# Mutations in a minibinder against a ribosomal protein acetyltransferase

The target is [ribosomal protein bS18]-alanine N-acetyltransferase from Lactobacillaceae.

Target sequence: MKYKYRQPVNANEVYNIADVAYHGSPWSSDVFHHDLANEHASYLVLTVDEQPIGFVAGTLIIDELSISNVAILPAFQRQHMAELLLKEWFSLFDDGIRVLLEVRAKNIAAQKLYIKLGFQEIAQRQSYYQHPIDDALIMEKIL

Starting binder sequence: MEFTPREQRKIDGLIESYASFSLEEAQITLAFHREAYEFYKNLGKDPNPIVPGVIMLRVHAVFVRALEIAIAEKRKGRLPDR

Predicted starting complex, target first:
Amino acid sequence: MKYKYRQPVNANEVYNIADVAYHGSPWSSDVFHHDLANEHASYLVLTVDEQPIGFVAGTLIIDELSISNVAILPAFQRQHMAELLLKEWFSLFDDGIRVLLEVRAKNIAAQKLYIKLGFQEIAQRQSYYQHPIDDALIMEKIL
Amino acid sequence: MEFTPREQRKIDGLIESYASFSLEEAQITLAFHREAYEFYKNLGKDPNPIVPGVIMLRVHAVFVRALEIAIAEKRKGRLPDR
Repeated sequence: MKYKYRQPVNANEVYNIADVAYHGSPWSSDVFHHDLANEHASYLVLTVDEQPIGFVAGTLIIDELSISNVAILPAFQRQHMAELLLKEWFSLFDDGIRVLLEVRAKNIAAQKLYIKLGFQEIAQRQSYYQHPIDDALIMEKIL
Repeated sequence: MEFTPREQRKIDGLIESYASFSLEEAQITLAFHREAYEFYKNLGKDPNPIVPGVIMLRVHAVFVRALEIAIAEKRKGRLPDR
């Protein structure tokens, strides 16, 4: 298997990955289209044998990178693919950049991944998520 | 919405960046960030998302505020329309 990293070819590529990974994309294809045109947005696609199997997206404003999407196709989940993708993506930014994300308090697997990658919990928002009700943990890493 | 001092520094930097946008480009970009803001505001209603909501809500609020100011300044002739 050959792993490669590249920019998305268009909005439909990342929409299709998100649509499968989330069982319904959180963003419309139009929102992805406009976000890809945003000069402050940063995307990275992971391919396995030339097939796009995941992507990460975020917005960099000055010294803060806010993660908006981390999506891996179901067939490639639980194989450390998100860890590989995030490590490669982080390597593209300067030292000292503050990376922020939110995660459901009940999503223990994602929290363990982020802790392994050097994130720390810095805040909690009570009952932020619905369906089901869950808290949001705010996690931070300094690159 | 109230912004922290750190968020205000981002707003100020974005206003400077948007000085190079035309009025039309700034308006299209504002529409995107308003739509994204509403998306994150409603995120907990239907999907089971991994995507962060509270941080991204504030991120897009920063863009919206900067673009509203930049557009207003362009219309007043205090920033270029290109």

All structures and binding effects described here are computed rather than measured.

## Ile28Tyr

After Ile28Tyr, the predicted affinity is about the same as that of the reference, meaning the best design so far and at present the starting binder. Neither side chain at this helix 2 position keeps a steady contact with the target, which probably explains the indifference. Only mutations that improve on the reference are carried forward, so isoleucine stays.

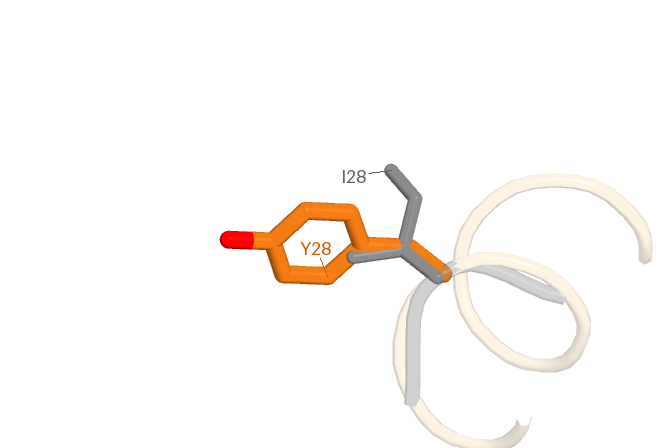
Ile28Tyr in overlay, with the old side chain gray and the new one orange; target residues, blue in other close-ups, are too distant to appear. The close-ups each come from a single predicted structure, whose polar contacts are dashed; the text counts only contacts that most of the models share.

## Pro52Lys

For Pro52Lys, the affinity prediction shows no real departure from the reference. Proline, in the binder loop before helix 3, lies against target Ile67, Ser68 and Glu102, whereas lysine rests on target Tyr128. The new contact may offset those given up.

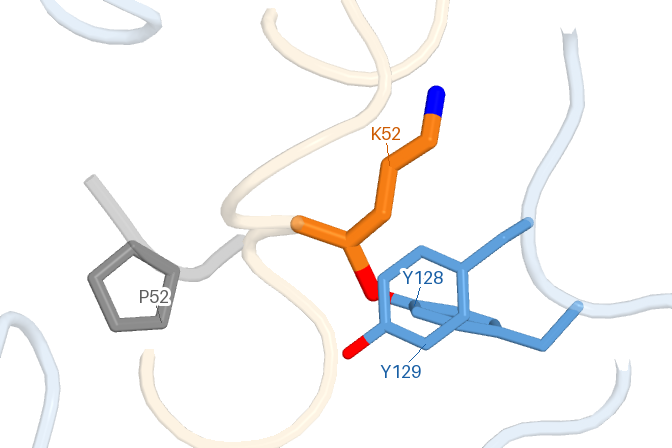
Pro52Lys in overlay, with target Tyr128 and Tyr129.

## Phe32Tyr

The mutation under evaluation is Phe32Tyr, and the mutant is predicted to bind about as tightly as the reference. Phenylalanine in helix 2 sits against target Val31, His34 and Asp35, while the more polar tyrosine only grazes His34, Asp35 and Asn38. The contacts do not explain why this looser fit is tolerated.

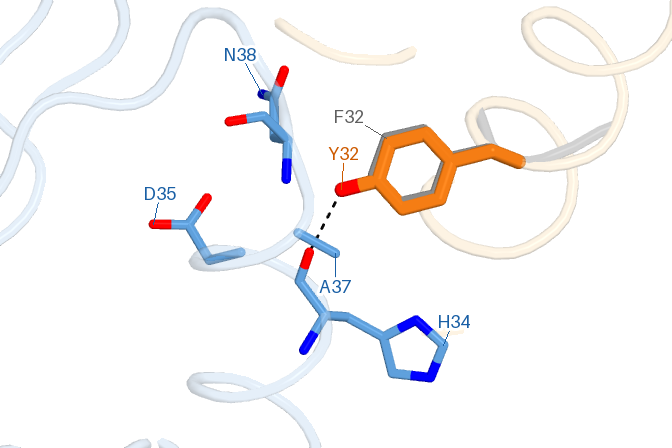
Phe32Tyr in overlay, with target His34, Asp35, Ala37 and Asn38.

## Ile55Lys

With Ile55Lys in place, the modelled binder appears to match the reference. Isoleucine in helix 3 nestles among target Leu100, Leu101, Glu102 and Ile138 and makes a backbone hydrogen bond to Glu102. Lysine instead forms a salt bridge with Glu102, close to the like charge of target Arg125. Binder Val54 and Val59 also lose their respective contacts with target Tyr128 and Thr59. The salt bridge plausibly compensates for the lost packing.

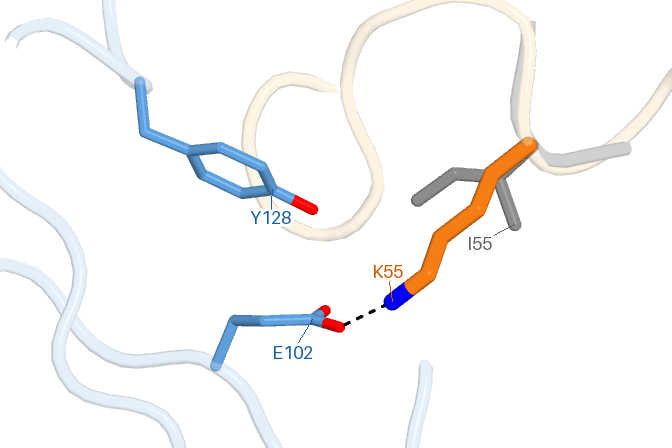
Ile55Lys in overlay, with target Glu102 and Tyr128.

## Tyr18Thr

Introducing Tyr18Thr gives no appreciable shift in predicted binding. Tyrosine in helix 1 only brushes target His40, and the smaller threonine has no steady partner, suggesting that the ring contributes little.

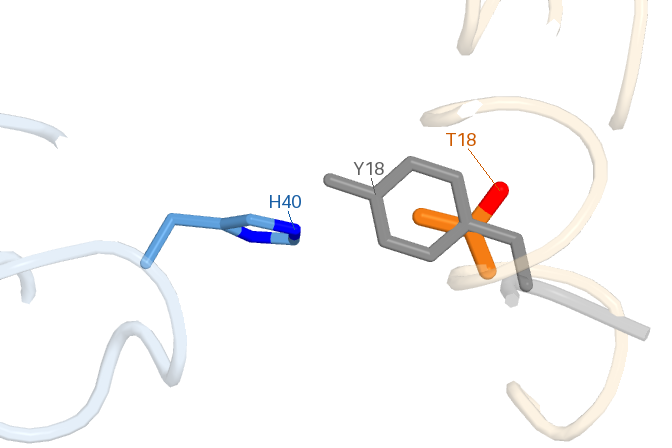
Tyr18Thr, with target His40.

## Asp46Met

After Asp46Met, the predicted affinity for the target is higher, and this mutant becomes the reference. Aspartate, in the loop following helix 2, has only marginal contact with target His131; methionine is similarly marginal against Gln130 and His131. Removing a charge may ease the loop's approach, but such faint contacts do not account for the gain.

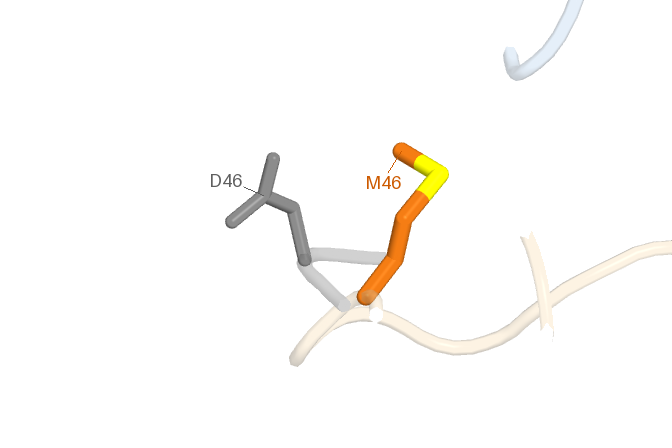
Asp46Met, with no target residue near enough to be drawn.

## Gly13His

For Gly13His, the affinity prediction shows a large improvement over the reference, and the mutation is carried forward. Glycine in helix 1 scarcely reaches target Ile62, whereas histidine packs against it. Elsewhere, binder Tyr40 gains a backbone hydrogen bond to target Tyr128, and binder Arg6 no longer presses on the like-charged target Arg98.

A likely reading is that the ring covers a hydrophobic surface that glycine leaves exposed. Replacing a flexible glycine may also steady the helix.

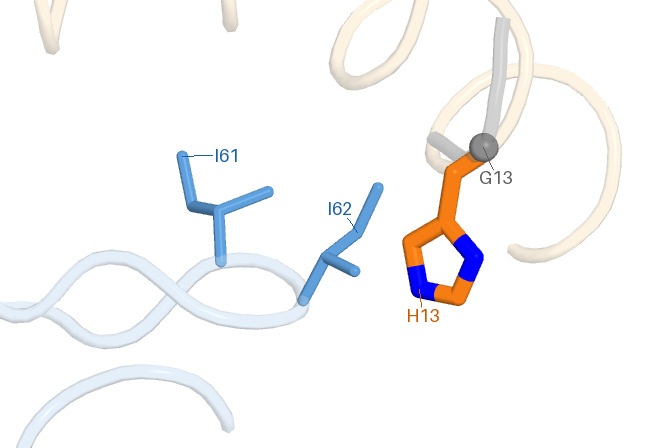
Gly13His, with target Ile61 and Ile62.

## Ala36Met

When Ala36Met is evaluated, the resulting mutant is a tighter predicted binder than the reference, which it replaces. Alanine in helix 2 makes no lasting contact, but methionine reaches target Trp27 and Val31. Its long, flexible, nonpolar side chain suits these hydrophobic partners, and the added packing seems to outweigh the loss of the backbone hydrogen bond between binder Tyr40 and target Tyr128.

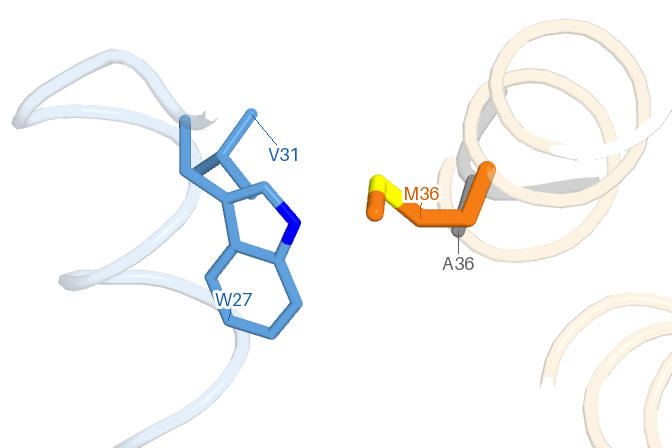
Ala36Met, with target Trp27 and Val31.

## Gly44Phe

With Gly44Phe in place, the binder is predicted to perform much like the reference, now Gly13His + Ala36Met + Asp46Met. Glycine, late in helix 2, lightly touches target Tyr128 and Gln130, while phenylalanine settles against Gln130. An aromatic ring may have little to gain from this polar loop residue.

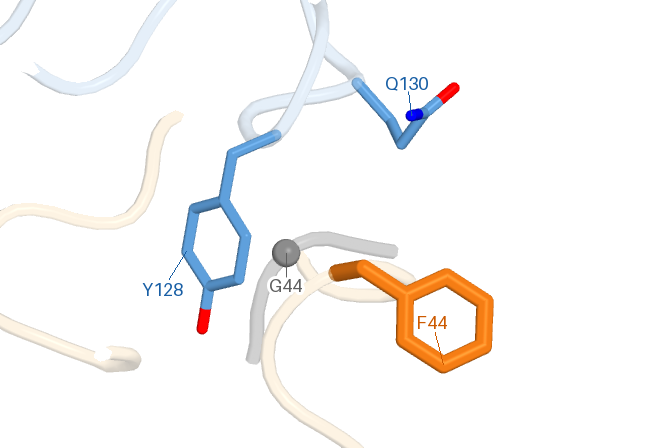
Gly44Phe, with target Tyr128 and Gln130.

## Val62Glu

Introducing Val62Glu leaves computed binding essentially unchanged. Both side chains at this helix 3 position merely skim target Ile61, so the new charge can probably remain in solvent. Added packing elsewhere, including binder Lys10 on target Glu64 and binder Val51 on target Tyr22, brings no net benefit.

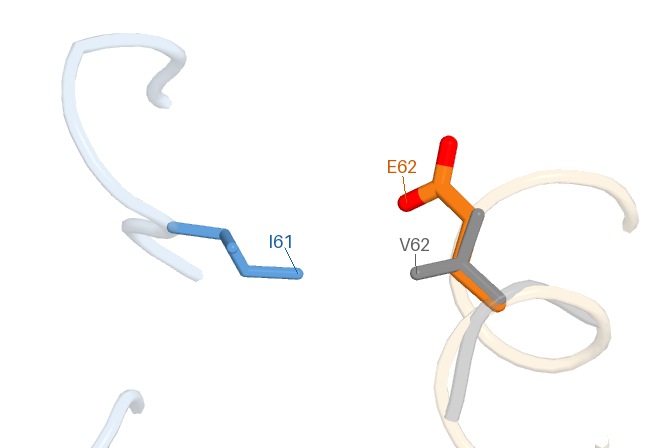
Val62Glu, with target Ile61.

## Gly44Ala

After Gly44Ala, the expected affinity is about the same as that of the reference. In place of glycine's glancing contacts, alanine leans on target Tyr128 and shares a backbone-to-backbone hydrogen bond with target Gln130. That bond needs no side chain, and neither a methyl group nor a ring offers an evident advantage, so glycine remains.

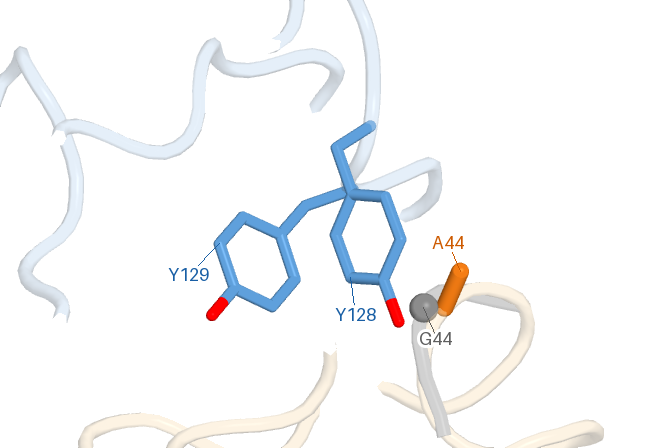
Gly44Ala, with target Tyr128 and Tyr129.

## Ile55Gly

For Ile55Gly, the computed affinity marks a decline from the reference. Glycine keeps the backbone hydrogen bond to target Glu102 but gives up the packing on Leu100, Leu101, Glu102 and Ile138. Binder Val54 also loses contact with target Ile138, and binder Tyr40 loses its hydrogen bond to target Trp27.

Read alongside Ile55Lys, tested on an earlier reference, this suggests that the position needs a side chain that engages the target's strands, whether by packing or by charge. Isoleucine is retained.

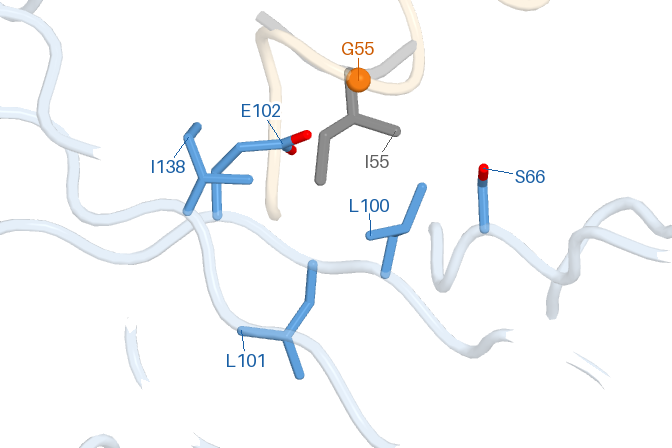
Ile55Gly, with target Ser66, Leu100, Leu101, Glu102 and Ile138.

## Ile50Gly

The mutation examined here is Ile50Gly, and the mutant is expected to bind about as tightly as the reference. Isoleucine in the binder loop rests on target Tyr22, which glycine hardly reaches, while binder Phe32 gains packing on target Val31. Either the isoleucine contact is worth little or the adjustment elsewhere makes up for it.

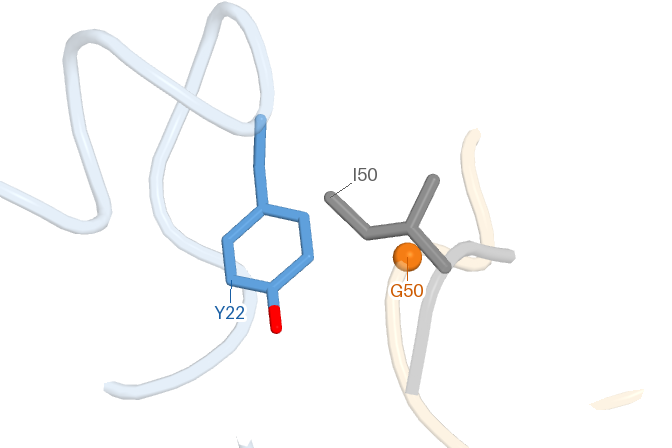
Ile50Gly, with target Tyr22.

## Phe63Ile

With Phe63Ile in place, the modelled binder appears to underperform the reference, and the mutation is dropped. Phenylalanine in helix 3 spans target His40, Thr59 and Ile61, but isoleucine misses Thr59. Binder Tyr18 gains a hydrogen bond to target His40 and binder Phe21 meets target Glu39, while the hydrogen bond from binder Tyr40 to target Trp27 disappears. Since both side chains at position 63 are hydrophobic, the ring's reach and flat shape probably matter.

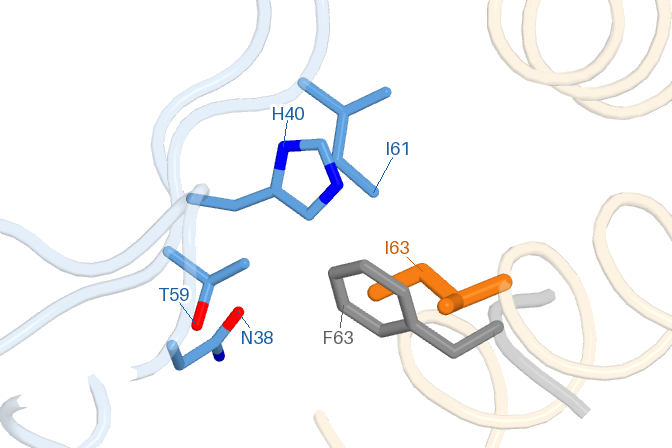
Phe63Ile, with target Asn38, His40, Thr59 and Ile61.

## His13Trp

Introducing His13Trp produces no clear shift in predicted binding, so histidine stays. Histidine covers target Ile62, and tryptophan extends that coverage to His40 and Ile61. The benefit at this position thus seems to come from having a substantial side chain in place of glycine, with little return on further bulk.

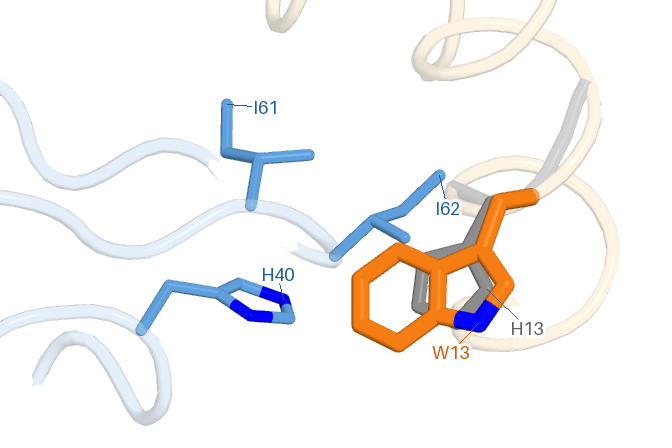
His13Trp, with target His40, Ile61 and Ile62.

## Val51Leu

After Val51Leu, the predicted affinity is higher than that of the reference, and the mutation is kept. In the reference, this loop valine lies against target Pro26; leucine reaches Tyr22 and Trp27 as well. Binder Phe32 also gains packing on target Val31, and binder Lys45 a backbone hydrogen bond to target His131. Leucine is one carbon longer and branches farther from the backbone, which probably lets it fill this ring-lined patch more completely.

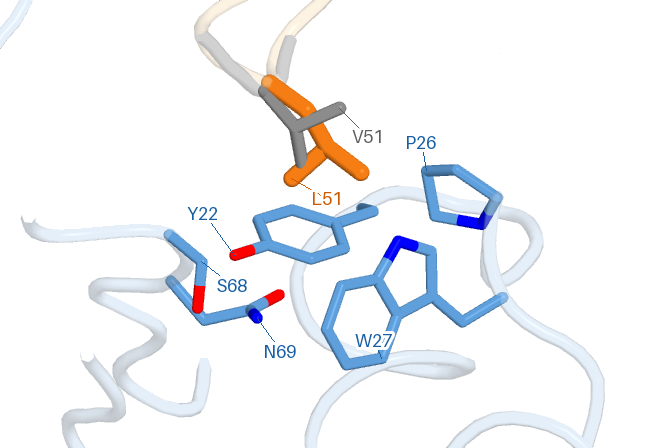
Val51Leu, with target Tyr22, Pro26, Trp27, Ser68 and Asn69.

## Gly13His + Ala36Met + Asp46Met + Val51Leu

The best design overall combines these four mutations. It is predicted to bind far better than the starting binder, and its interface is modelled with confidence.

Final binder sequence: MEFTPREQRKIDHLIESYASFSLEEAQITLAFHREMYEFYKNLGKMPNPILPGVIMLRVHAVFVRALEIAIAEKRKGRLPDR

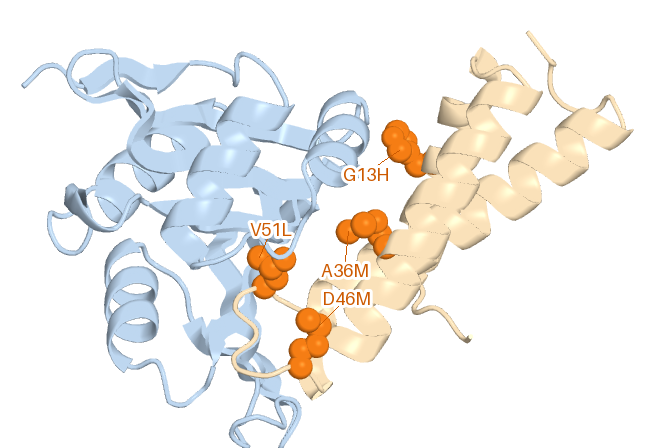
The whole final complex, with the target pale blue, the binder pale orange and the side chains that differ from the start as orange spheres.

## What the target asks of a binder

The predictions favor side chains long enough to reach the target's hydrophobic patches. On the surface formed by target Tyr22, Pro26, Trp27 and Val31, this means nonpolar residues such as binder Met36 and Leu51, alongside binder Phe32 and Phe39. Around target His40, Thr59, Ile61 and Ile62, it means histidine or tryptophan at binder position 13 and phenylalanine at 63, accompanied by binder Leu14. Methionine is also preferred to aspartate at binder position 46, for reasons the contacts leave open.

Helix 3 meets the target's strands through backbone hydrogen bonds from binder Gly53, Val54 and Ile55 to target Glu102, with position 55 served about equally by isoleucine or lysine. Binder Arg6 and Lys10 supply salt bridges to the acidic target pair Asp63 and Glu64, although their value is untested. The hydrogen bond from binder Tyr40 to target Trp27 may be worth preserving, since both mutants predicted to bind less well lose it, but no mutant isolates its effect.

The predictions argue against glycine at binder positions 13 and 55, and against shortening the side chains at 36, 51 and 63. They offer no reward for added bulk at position 44 or for enlarging His13, so a new contact is not in itself a reason to keep a mutation.